Shaping a nanobody against a DUF3173 protein

Let us begin with an isoleucine near the end of a helix. It offers a binding partner both a greasy side chain to lean on and a backbone open to hydrogen bonding. It belongs to our target, a DUF3173 domain-containing protein from Bacillota, and our binder is a nanobody. Every structure and binding effect here is a model prediction, and none is an experimental finding.

The target sequence is: MGTTICKDDLIKIGYKKYQAVNLIREAKAIMVQKGCPYYNNKRLGRVPRDVVESILGVSLSEEAGGASQ

The starting nanobody is: QVQLQESGGGLVQAGGSLRLSCAASGRTSSINGMGWFRQAPGKEREFVAAILWSLDVTYDADSVKGRFAISRDNAKNTVYLQMNSLKPEDTAVYYCAAARSGFGLWFEESYDYWGQGTQVTVSS

Here is the predicted structure of the unmutated complex.
Amino acid sequence: MGTTICKDDLIKIGYKKYQAVNLIREAKAIMVQKGCPYYNNKRLGRVPRDVVESILGVSLSEEAGGASQ
Amino acid sequence: QVQLQESGGGLVQAGGSLRLSCAASGRTSSINGMGWFRQAPGKEREFVAAILWSLDVTYDADSVKGRFAISRDNAKNTVYLQMNSLKPEDTAVYYCAAARSGFGLWFEESYDYWGQGTQVTVSS
């Protein structure tokens, strides 16, 4: 898994589709808040993996796909 | 295990301000989010504000946006809720909560630990 991540990557790890979509949306909103307006784009599906890992508090290379509701 | 203690609640006139505090103790290194919820009599508990610890990002409910601000003091393992321009409809018990995951901090089910609540009463 590269330096970016999309919803399909998260689904492969074991997240439900709704959870994956919302996690990407949350990461994009964070990037915009941090001064990266590039991420204010509905068609953009990839976000930095480290931002997603920071939201979750885990490394995704070690995560088997335990998602909470 | 994490223990949360709220303080700063009380009676205030409409238009006034209060600052709520929530001190976390115990195994706080596992916490990646902290937030405030409130429950008015006869209503469901609702999200107020949260902070994502790892990225220092804040979230506000639309009903308090521009009037309330969440902040943190890392040295004291404490979060604050600055409540300005208070209205009678802000009257509620305010609960502090802490979560190990920073995902979906506006949902109650995301939180692992809860405080006992502090009463805020806004008179007209």
């Amino acid at each position: 898994m590269g330096t970016t991540i999309c919803k399909d990557d998260l689904i492969k790890i074991g997240y439900k589709k709704y959870q994956a979509v919302n996690l990407i949306r949350e990461a994009k909103a964070i990037m915009v808040q941090k001064g990266c307006p590039y991420y204010n784009n509905k068609r953009l599906g990839r976000v930095p993996r480290d931002v997603v890992e920071s939201i979750l508090g885990v490394s995704l290379s070690e995560e088997a796909g335990g998602a909470s509701q | 295990q994490v223990q949360l203690q709220e303080s700063g609640g009380g009676l205030v006139q409409a238009g006034g301000s209060l600052r709520l505090s929530c001190a976390a103790s115990g195994r706080t290194s596992s916490i990646n989010g902290m937030g405030w919820f409130r429950q008015a009599p006869g209503k469901e508990r609702e999200f107020v504000a949260a902070i994502l610890w790892s990225l220092d990002v804040t979230y506000d409910a639309d009903s308090v946006k521009g009037r309330f601000a969440i902040s943190r003091d890392n040295a004291k393992n404490t979060v604050y809720l600055q409540m300005n321009s208070l209205k009678p409809e802000d009257t509620a018990v305010y609960y502090c909560a802490a979560a190990r995951s920073g995902f979906g901090l506006w949902f109650e089910e995301s939180y692992d630990y809860w405080g006992q609540g502090t009463q805020v009463t806004v008179s007209s």

Numbering runs sequentially along each chain, with no antibody scheme, and our isoleucine is target Ile55. Binder Asn32, in CDR1, hydrogen bonds to its backbone and to that of target Ser54. In CDR2, Leu52 rests on Ile55, the binder's own Ser54 meets target Ser54, Leu55 and Val57 cover target Ile30, and Tyr59 hydrogen bonds to target Glu26. In CDR3, Gly102 bonds to Ile55, Phe103 lies across target Gln19, Asn22 and Leu23, and Gly104 and Trp106 engage Glu26. Each step edits the best design so far, which we call the parent sequence.

We start with Gly102Asn, in CDR3. As long as this edit is included, the binder is predicted to fall far short of the parent sequence. The glycine makes a backbone-to-backbone hydrogen bond with target Ile55, whereas the asparagine variant cannot be placed reliably on the target. Such a close approach of the main chains probably leaves little room for a side chain.

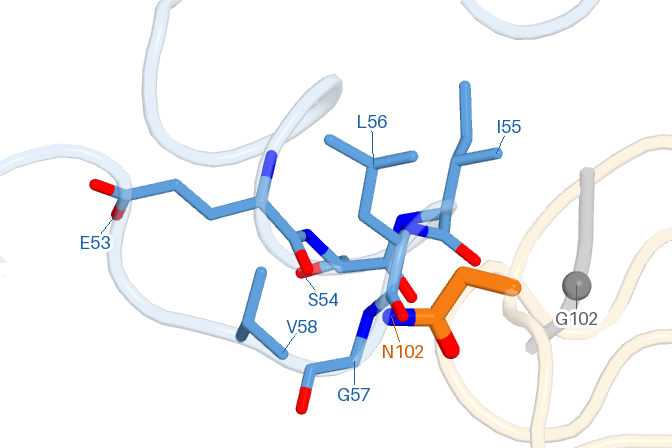
Gly102Asn overlaid on the earlier pose near target Ser54, Ile55 and Leu56, with the old residue in gray, the new in orange and the target in blue. Each close-up shows one of several predicted models, with close polar atoms joined by dashes; the discussion ignores those that don't recur across predictions.

If the binder undergoes Gly102Asp, its complex is expected to form far less readily. The glycine's bond to target Ile55 again gives way to an uncertain placement. Aspartate is about the size of asparagine, so it may meet the same crowding, with the added cost of burying a charge.

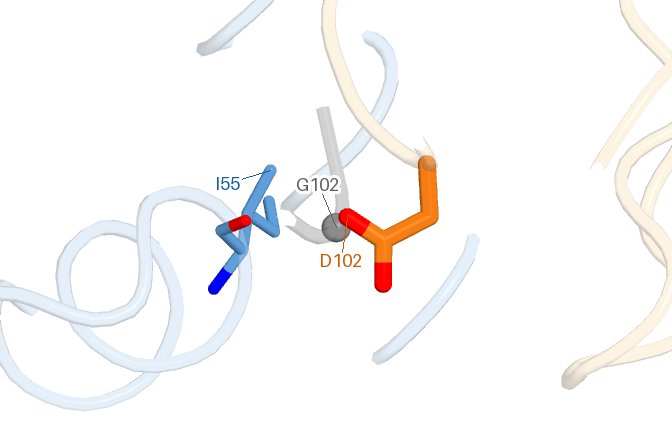
Gly102Asp beside target Ile55.

After Ser101Ile, one position earlier, the binder shows a predicted gain in affinity. Serine only grazes target Ile55 and Leu56, while isoleucine settles against Leu56, a hydrophobic pairing that plausibly explains the gain. Elsewhere, binder Phe103 picks up contact with target Glu26, and binder Tyr59 loses its hydrogen bond to that glutamate. We carry Ile101 forward.

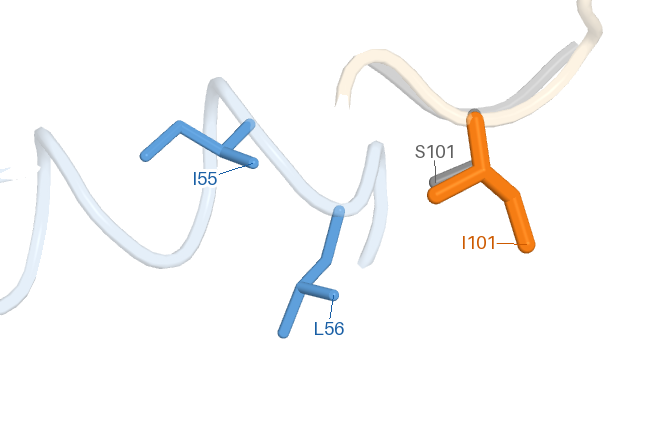
Ser101Ile with target Ile55 and Leu56.

The next step is Leu52Val, in CDR2. With it included, the binder is predicted to underperform the parent sequence by a wide margin. The leucine now only brushes target Ile30, Ser54 and Ile55, yet with valine no dependable binding arrangement emerges. Those light contacts do not explain so large a loss.

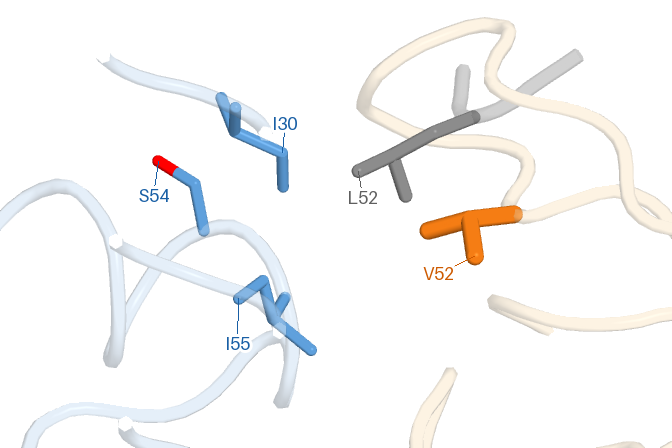
Leu52Val with target Ile30, Ser54 and Ile55.

If we make Leu55Ile in the same loop, the modelled complex forms much less readily. Binder Leu55 nestles against target Ile30 and Ser54, and its backbone hydrogen bonds to target Lys34. With isoleucine, the binder's position becomes uncertain. The two side chains are equally large and similarly greasy, which suggests that shape matters here.

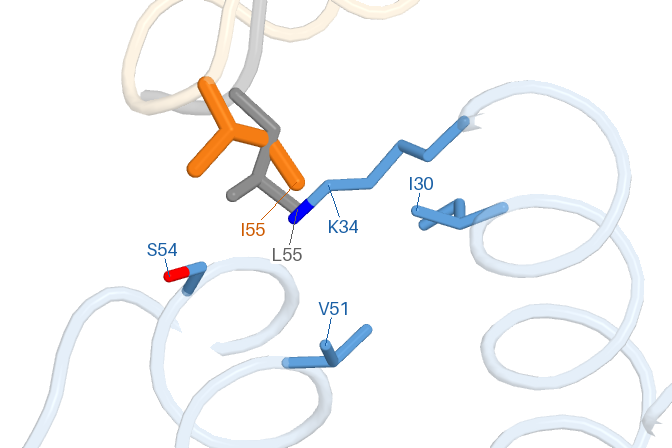
Leu55Ile among target Ile30, Lys34, Val51 and Ser54.

After Ile101Gln, back in CDR3, the binder shows a large loss in computed affinity. The parent sequence has isoleucine against target Leu56, and the variant has no convincing fit. A long polar side chain may be awkward beside that leucine, where a small serine could stay out of the way.

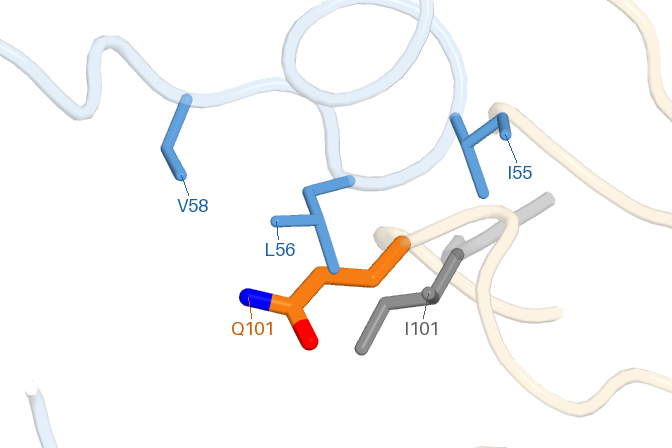
Ile101Gln near target Ile55, Leu56 and Val58.

As long as it carries Leu55Pro in CDR2, the binder is expected to trail the parent sequence badly. No trustworthy pose remains to compare with leucine's packing against target Ile30 and Ser54. Proline has less reach, lacks an amide hydrogen and constrains the loop, so it could disturb both that packing and the backbone bond to target Lys34.

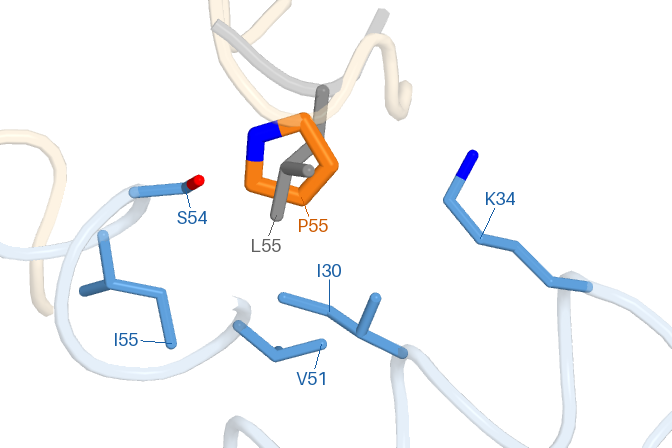
Leu55Pro overlaid on the earlier pose, with target Ile30, Lys34 and Ser54.

If the binder undergoes Gly104Gln in CDR3, its complex is predicted to form far more readily. Glycine hydrogen bonds to target Glu26 through its backbone, and glutamine does just the same, so the contacts do not account for the gain. One possibility is that replacing a flexible glycine steadies the loop in its binding shape. Gln104 joins Ile101 in the parent sequence.

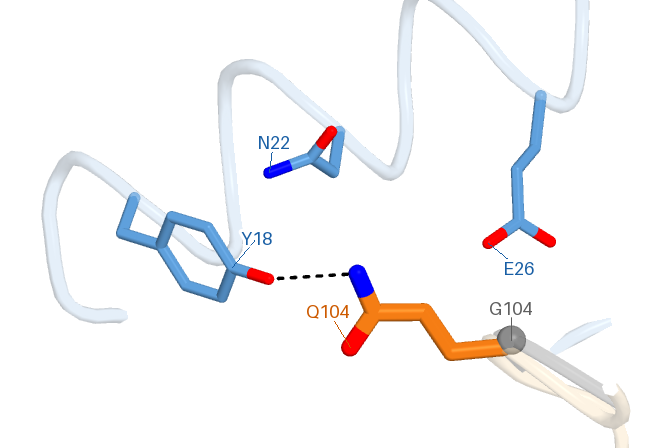
Gly104Gln with target Tyr18, Asn22 and Glu26.

After Ser54Tyr + Leu55Gln + Phe103Tyr, spanning CDR2 and CDR3, predicted affinity drops steeply. In the parent sequence, binder Ser54 bonds to the backbone of target Ser54, Leu55 covers target Ile30, and Phe103 spreads over target Gln19, Asn22, Leu23, Glu26 and Ile55. The variant cannot be positioned with confidence. Each edit adds bulk or polarity at a packed position, and we cannot assign the loss to any one of them.

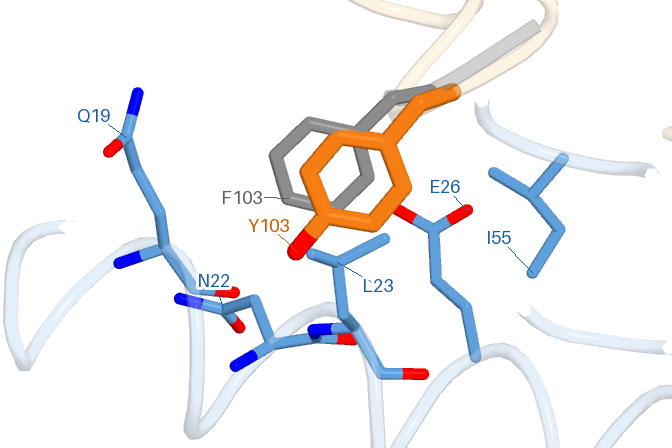
Phe103Tyr overlaid on the earlier pose, with target Gln19, Asn22, Leu23, Glu26 and Ile55.

Now take Val57Tyr, in CDR2. With this edit in place, the binder is predicted to bind far more weakly than the parent sequence. Valine simply rests on target Ile30. Tyrosine reaches across target Ile30, Gln33 and Lys34 and hydrogen bonds to the backbone of Ile30 and Lys34, but binder Leu55 loses its own backbone bond to Lys34. The ring may win its contacts by unseating the loop, a reminder that more contacts need not mean a better design.

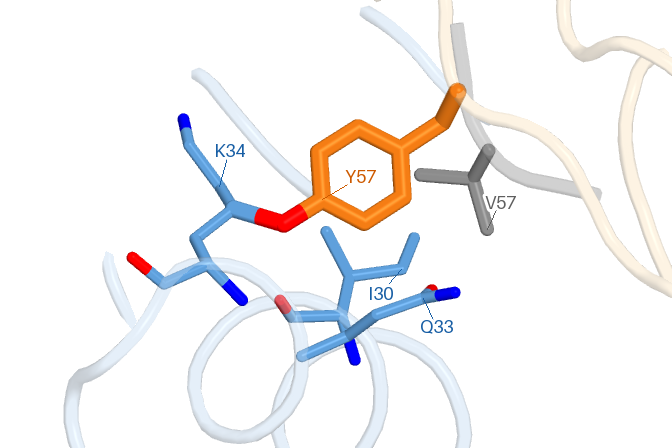
Val57Tyr beside target Ile30, Gln33 and Lys34.

If CDR1 takes Asn32His, the complex is expected to form much less readily. Asparagine hydrogen bonds to the backbone of target Ser54 and Ile55, while histidine instead leans on target Gly57. Binder Ser54 also loses its bond and its packing with target Ser54. Backbone carbonyls at the end of a helix often lack partners, and a compact amide seems to serve them better than a ring does.

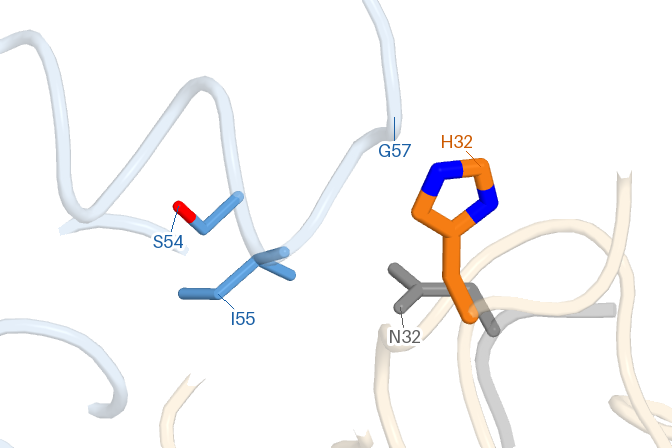
Asn32His with target Ser54, Ile55 and Gly57.

After Asn32Tyr + Ser54Tyr + Leu55Trp, the binder shows a large predicted loss in affinity. The original CDR1 and CDR2 residues hold the target around Ser54, Ile55, Ile30 and Lys34, and their aromatic replacements yield no reliable complex. Crowding is a reasonable guess, although this step does not separate the edits.

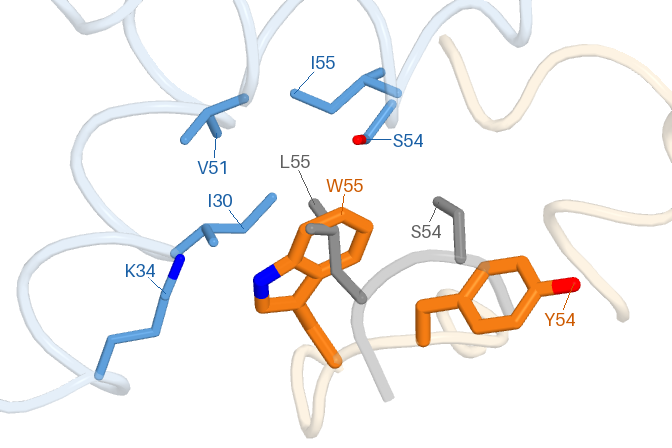
Leu55Trp + Ser54Tyr near target Ile30, Lys34, Ser54 and Ile55.

As long as Ser54Gly is included in CDR2, the binder is predicted to underperform the parent sequence. The serine touches target Ser54 and hydrogen bonds to its backbone, whereas glycine makes no lasting contact. Binder Leu55 gains packing against target Lys34, but apparently too little to compensate.

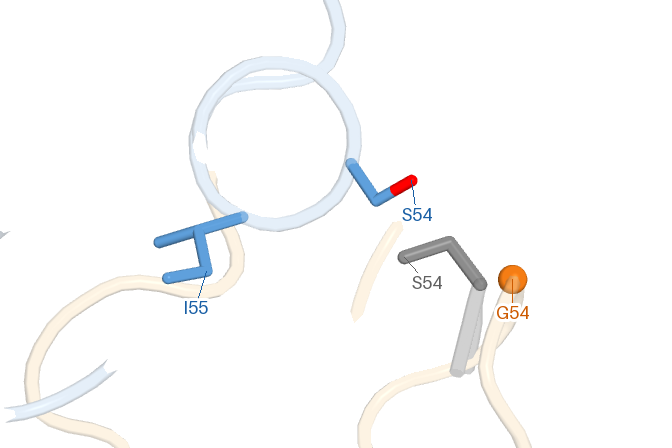
Binder Ser54Gly opposite target Ser54 and Ile55.

If its neighbour undergoes Leu55Ala, the modelled complex forms far less readily. Alanine keeps the backbone bond to target Lys34 but gives up the packing against target Ile30 and Ser54. This separates the two roles of the position, and suggests that the leucine side chain matters in its own right.

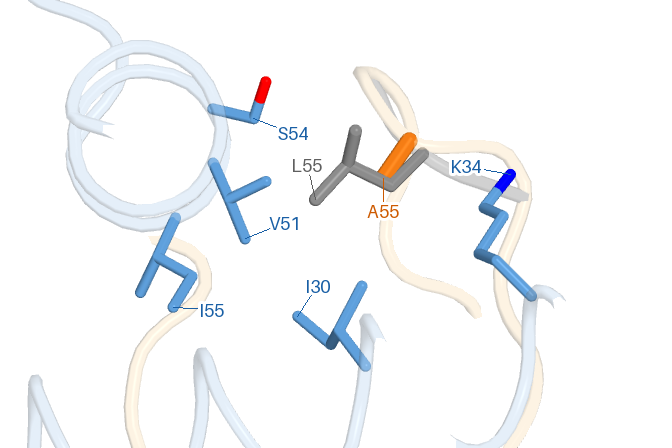
Leu55Ala with target Ile30, Lys34 and Ser54.

After Val57Tyr + Ile101Ser + Gly102Ala, the binder shows a loss in computed affinity relative to the parent sequence. The whole pose shifts. Binder residue 57 moves from target Ile30 to Leu56, while residue 101 leaves Leu56 and merely skims target Ile30 and Gln33. Ala102 presses against target Glu26 and Ile55 without the glycine's backbone bond. Binder Ser54 also loses its packing, and Leu55 its bond to target Lys34. The new seating seems poorer, but no single edit can be blamed.

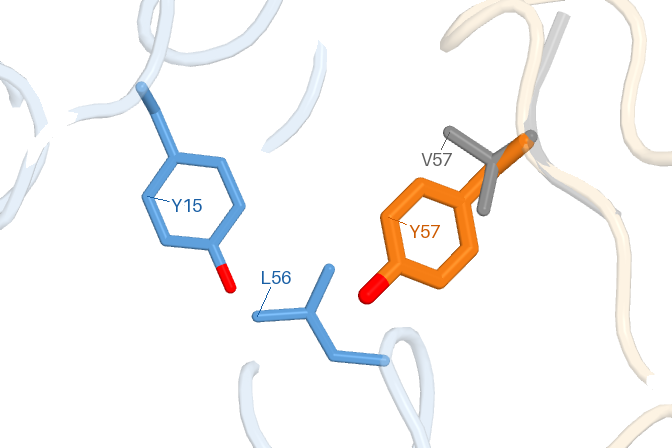
Val57Tyr near target Tyr15 and Leu56, with the earlier binder overlaid on the new pose.

With Phe103Arg included in CDR3, the binder is expected to lag far behind the parent sequence. The phenyl ring spans target Gln19, Asn22, Leu23, Glu26 and Ile55, and the arginine variant finds no well-defined position. You might imagine a salt bridge to Glu26, but a flexible, charged chain is probably a poor cover for the leucine and isoleucine.

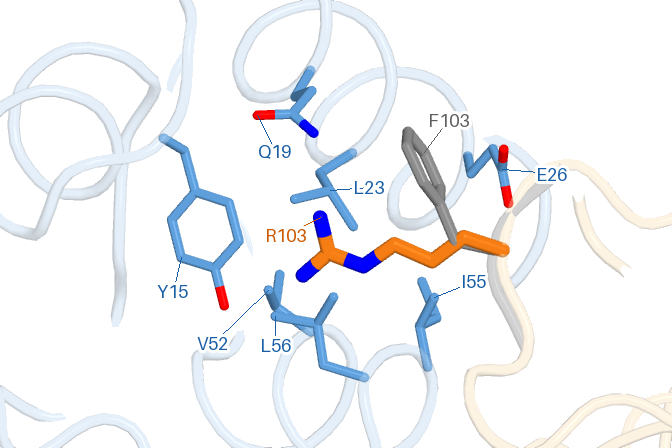
Phe103Arg overlaid on the earlier pose, with target Gln19, Leu23, Glu26 and Ile55.

If the binder undergoes Leu52Ile + Trp53Leu + Ile101Ser, its complex is predicted to form more readily. In CDR2, residue 52 stays in light contact with target Ile30 and Ser54 and trades Ile55 for Glu26, while residue 53 has no persistent target contact before or after. In CDR3, Ser101 goes back to grazing target Ile55 and Leu56. Elsewhere, binder Asn32 gains packing against target Gly57, Leu55 exchanges target Ile30 for Ile55, and Phe103 lets go of Glu26. The loops may be settling differently, but neither one edit nor one contact explains the gain. We keep all three edits.

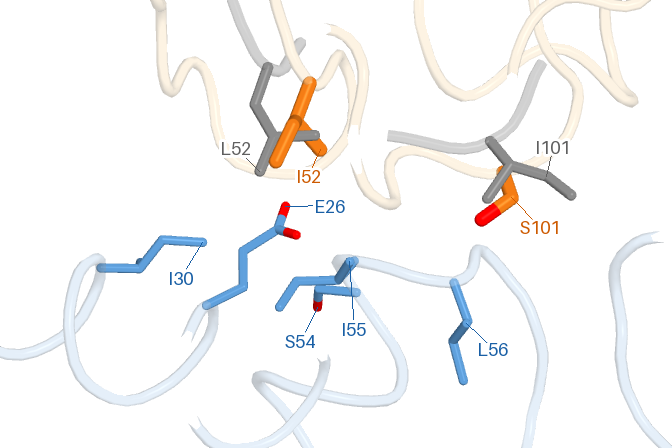
Leu52Ile + Ile101Ser with target Glu26, Ile30, Ser54, Ile55 and Leu56.

That gives us the best design overall, with a confidently modelled interface and predicted binding far better than at the start. Because position 101 has returned to serine, its net edits are Leu52Ile + Trp53Leu + Gly104Gln.

Its sequence is: QVQLQESGGGLVQAGGSLRLSCAASGRTSSINGMGWFRQAPGKEREFVAAIILSLDVTYDADSVKGRFAISRDNAKNTVYLQMNSLKPEDTAVYYCAAARSGFQLWFEESYDYWGQGTQVTVSS

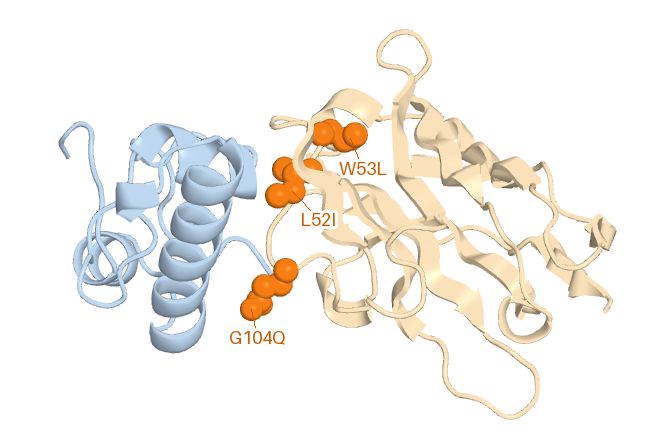
The final complex, with the target in pale blue, the binder in pale orange and the side chains of Leu52Ile + Trp53Leu + Gly104Gln as orange spheres.

So what does this target want? The predictions favor compact hydrogen-bonding partners for the backbone of target Ser54 and Ile55, namely binder Asn32, Ser54 and Gly102. Around them they favor well-fitted hydrophobic side chains: leucine at binder position 55, valine at 57 against target Ile30, and phenylalanine at 103 over target Leu23 and Ile55. Target Glu26 is met by binder Trp106, which is never varied, and by the backbone of residue 104, where glutamine is strongly preferred to glycine. Position 101 accepts isoleucine or serine depending on its company, and Ile52 and Leu53 are supported only together with Ser101.

In the binder, the predictions argue against asparagine or aspartate at 102, rings at 32 or 57, valine at 52, glycine at 54, glutamine at 101, arginine at 103, and shrinking or reshaping Leu55. Above all, they favor keeping the existing backbone hydrogen bonds over reaching for extra contacts with a larger side chain.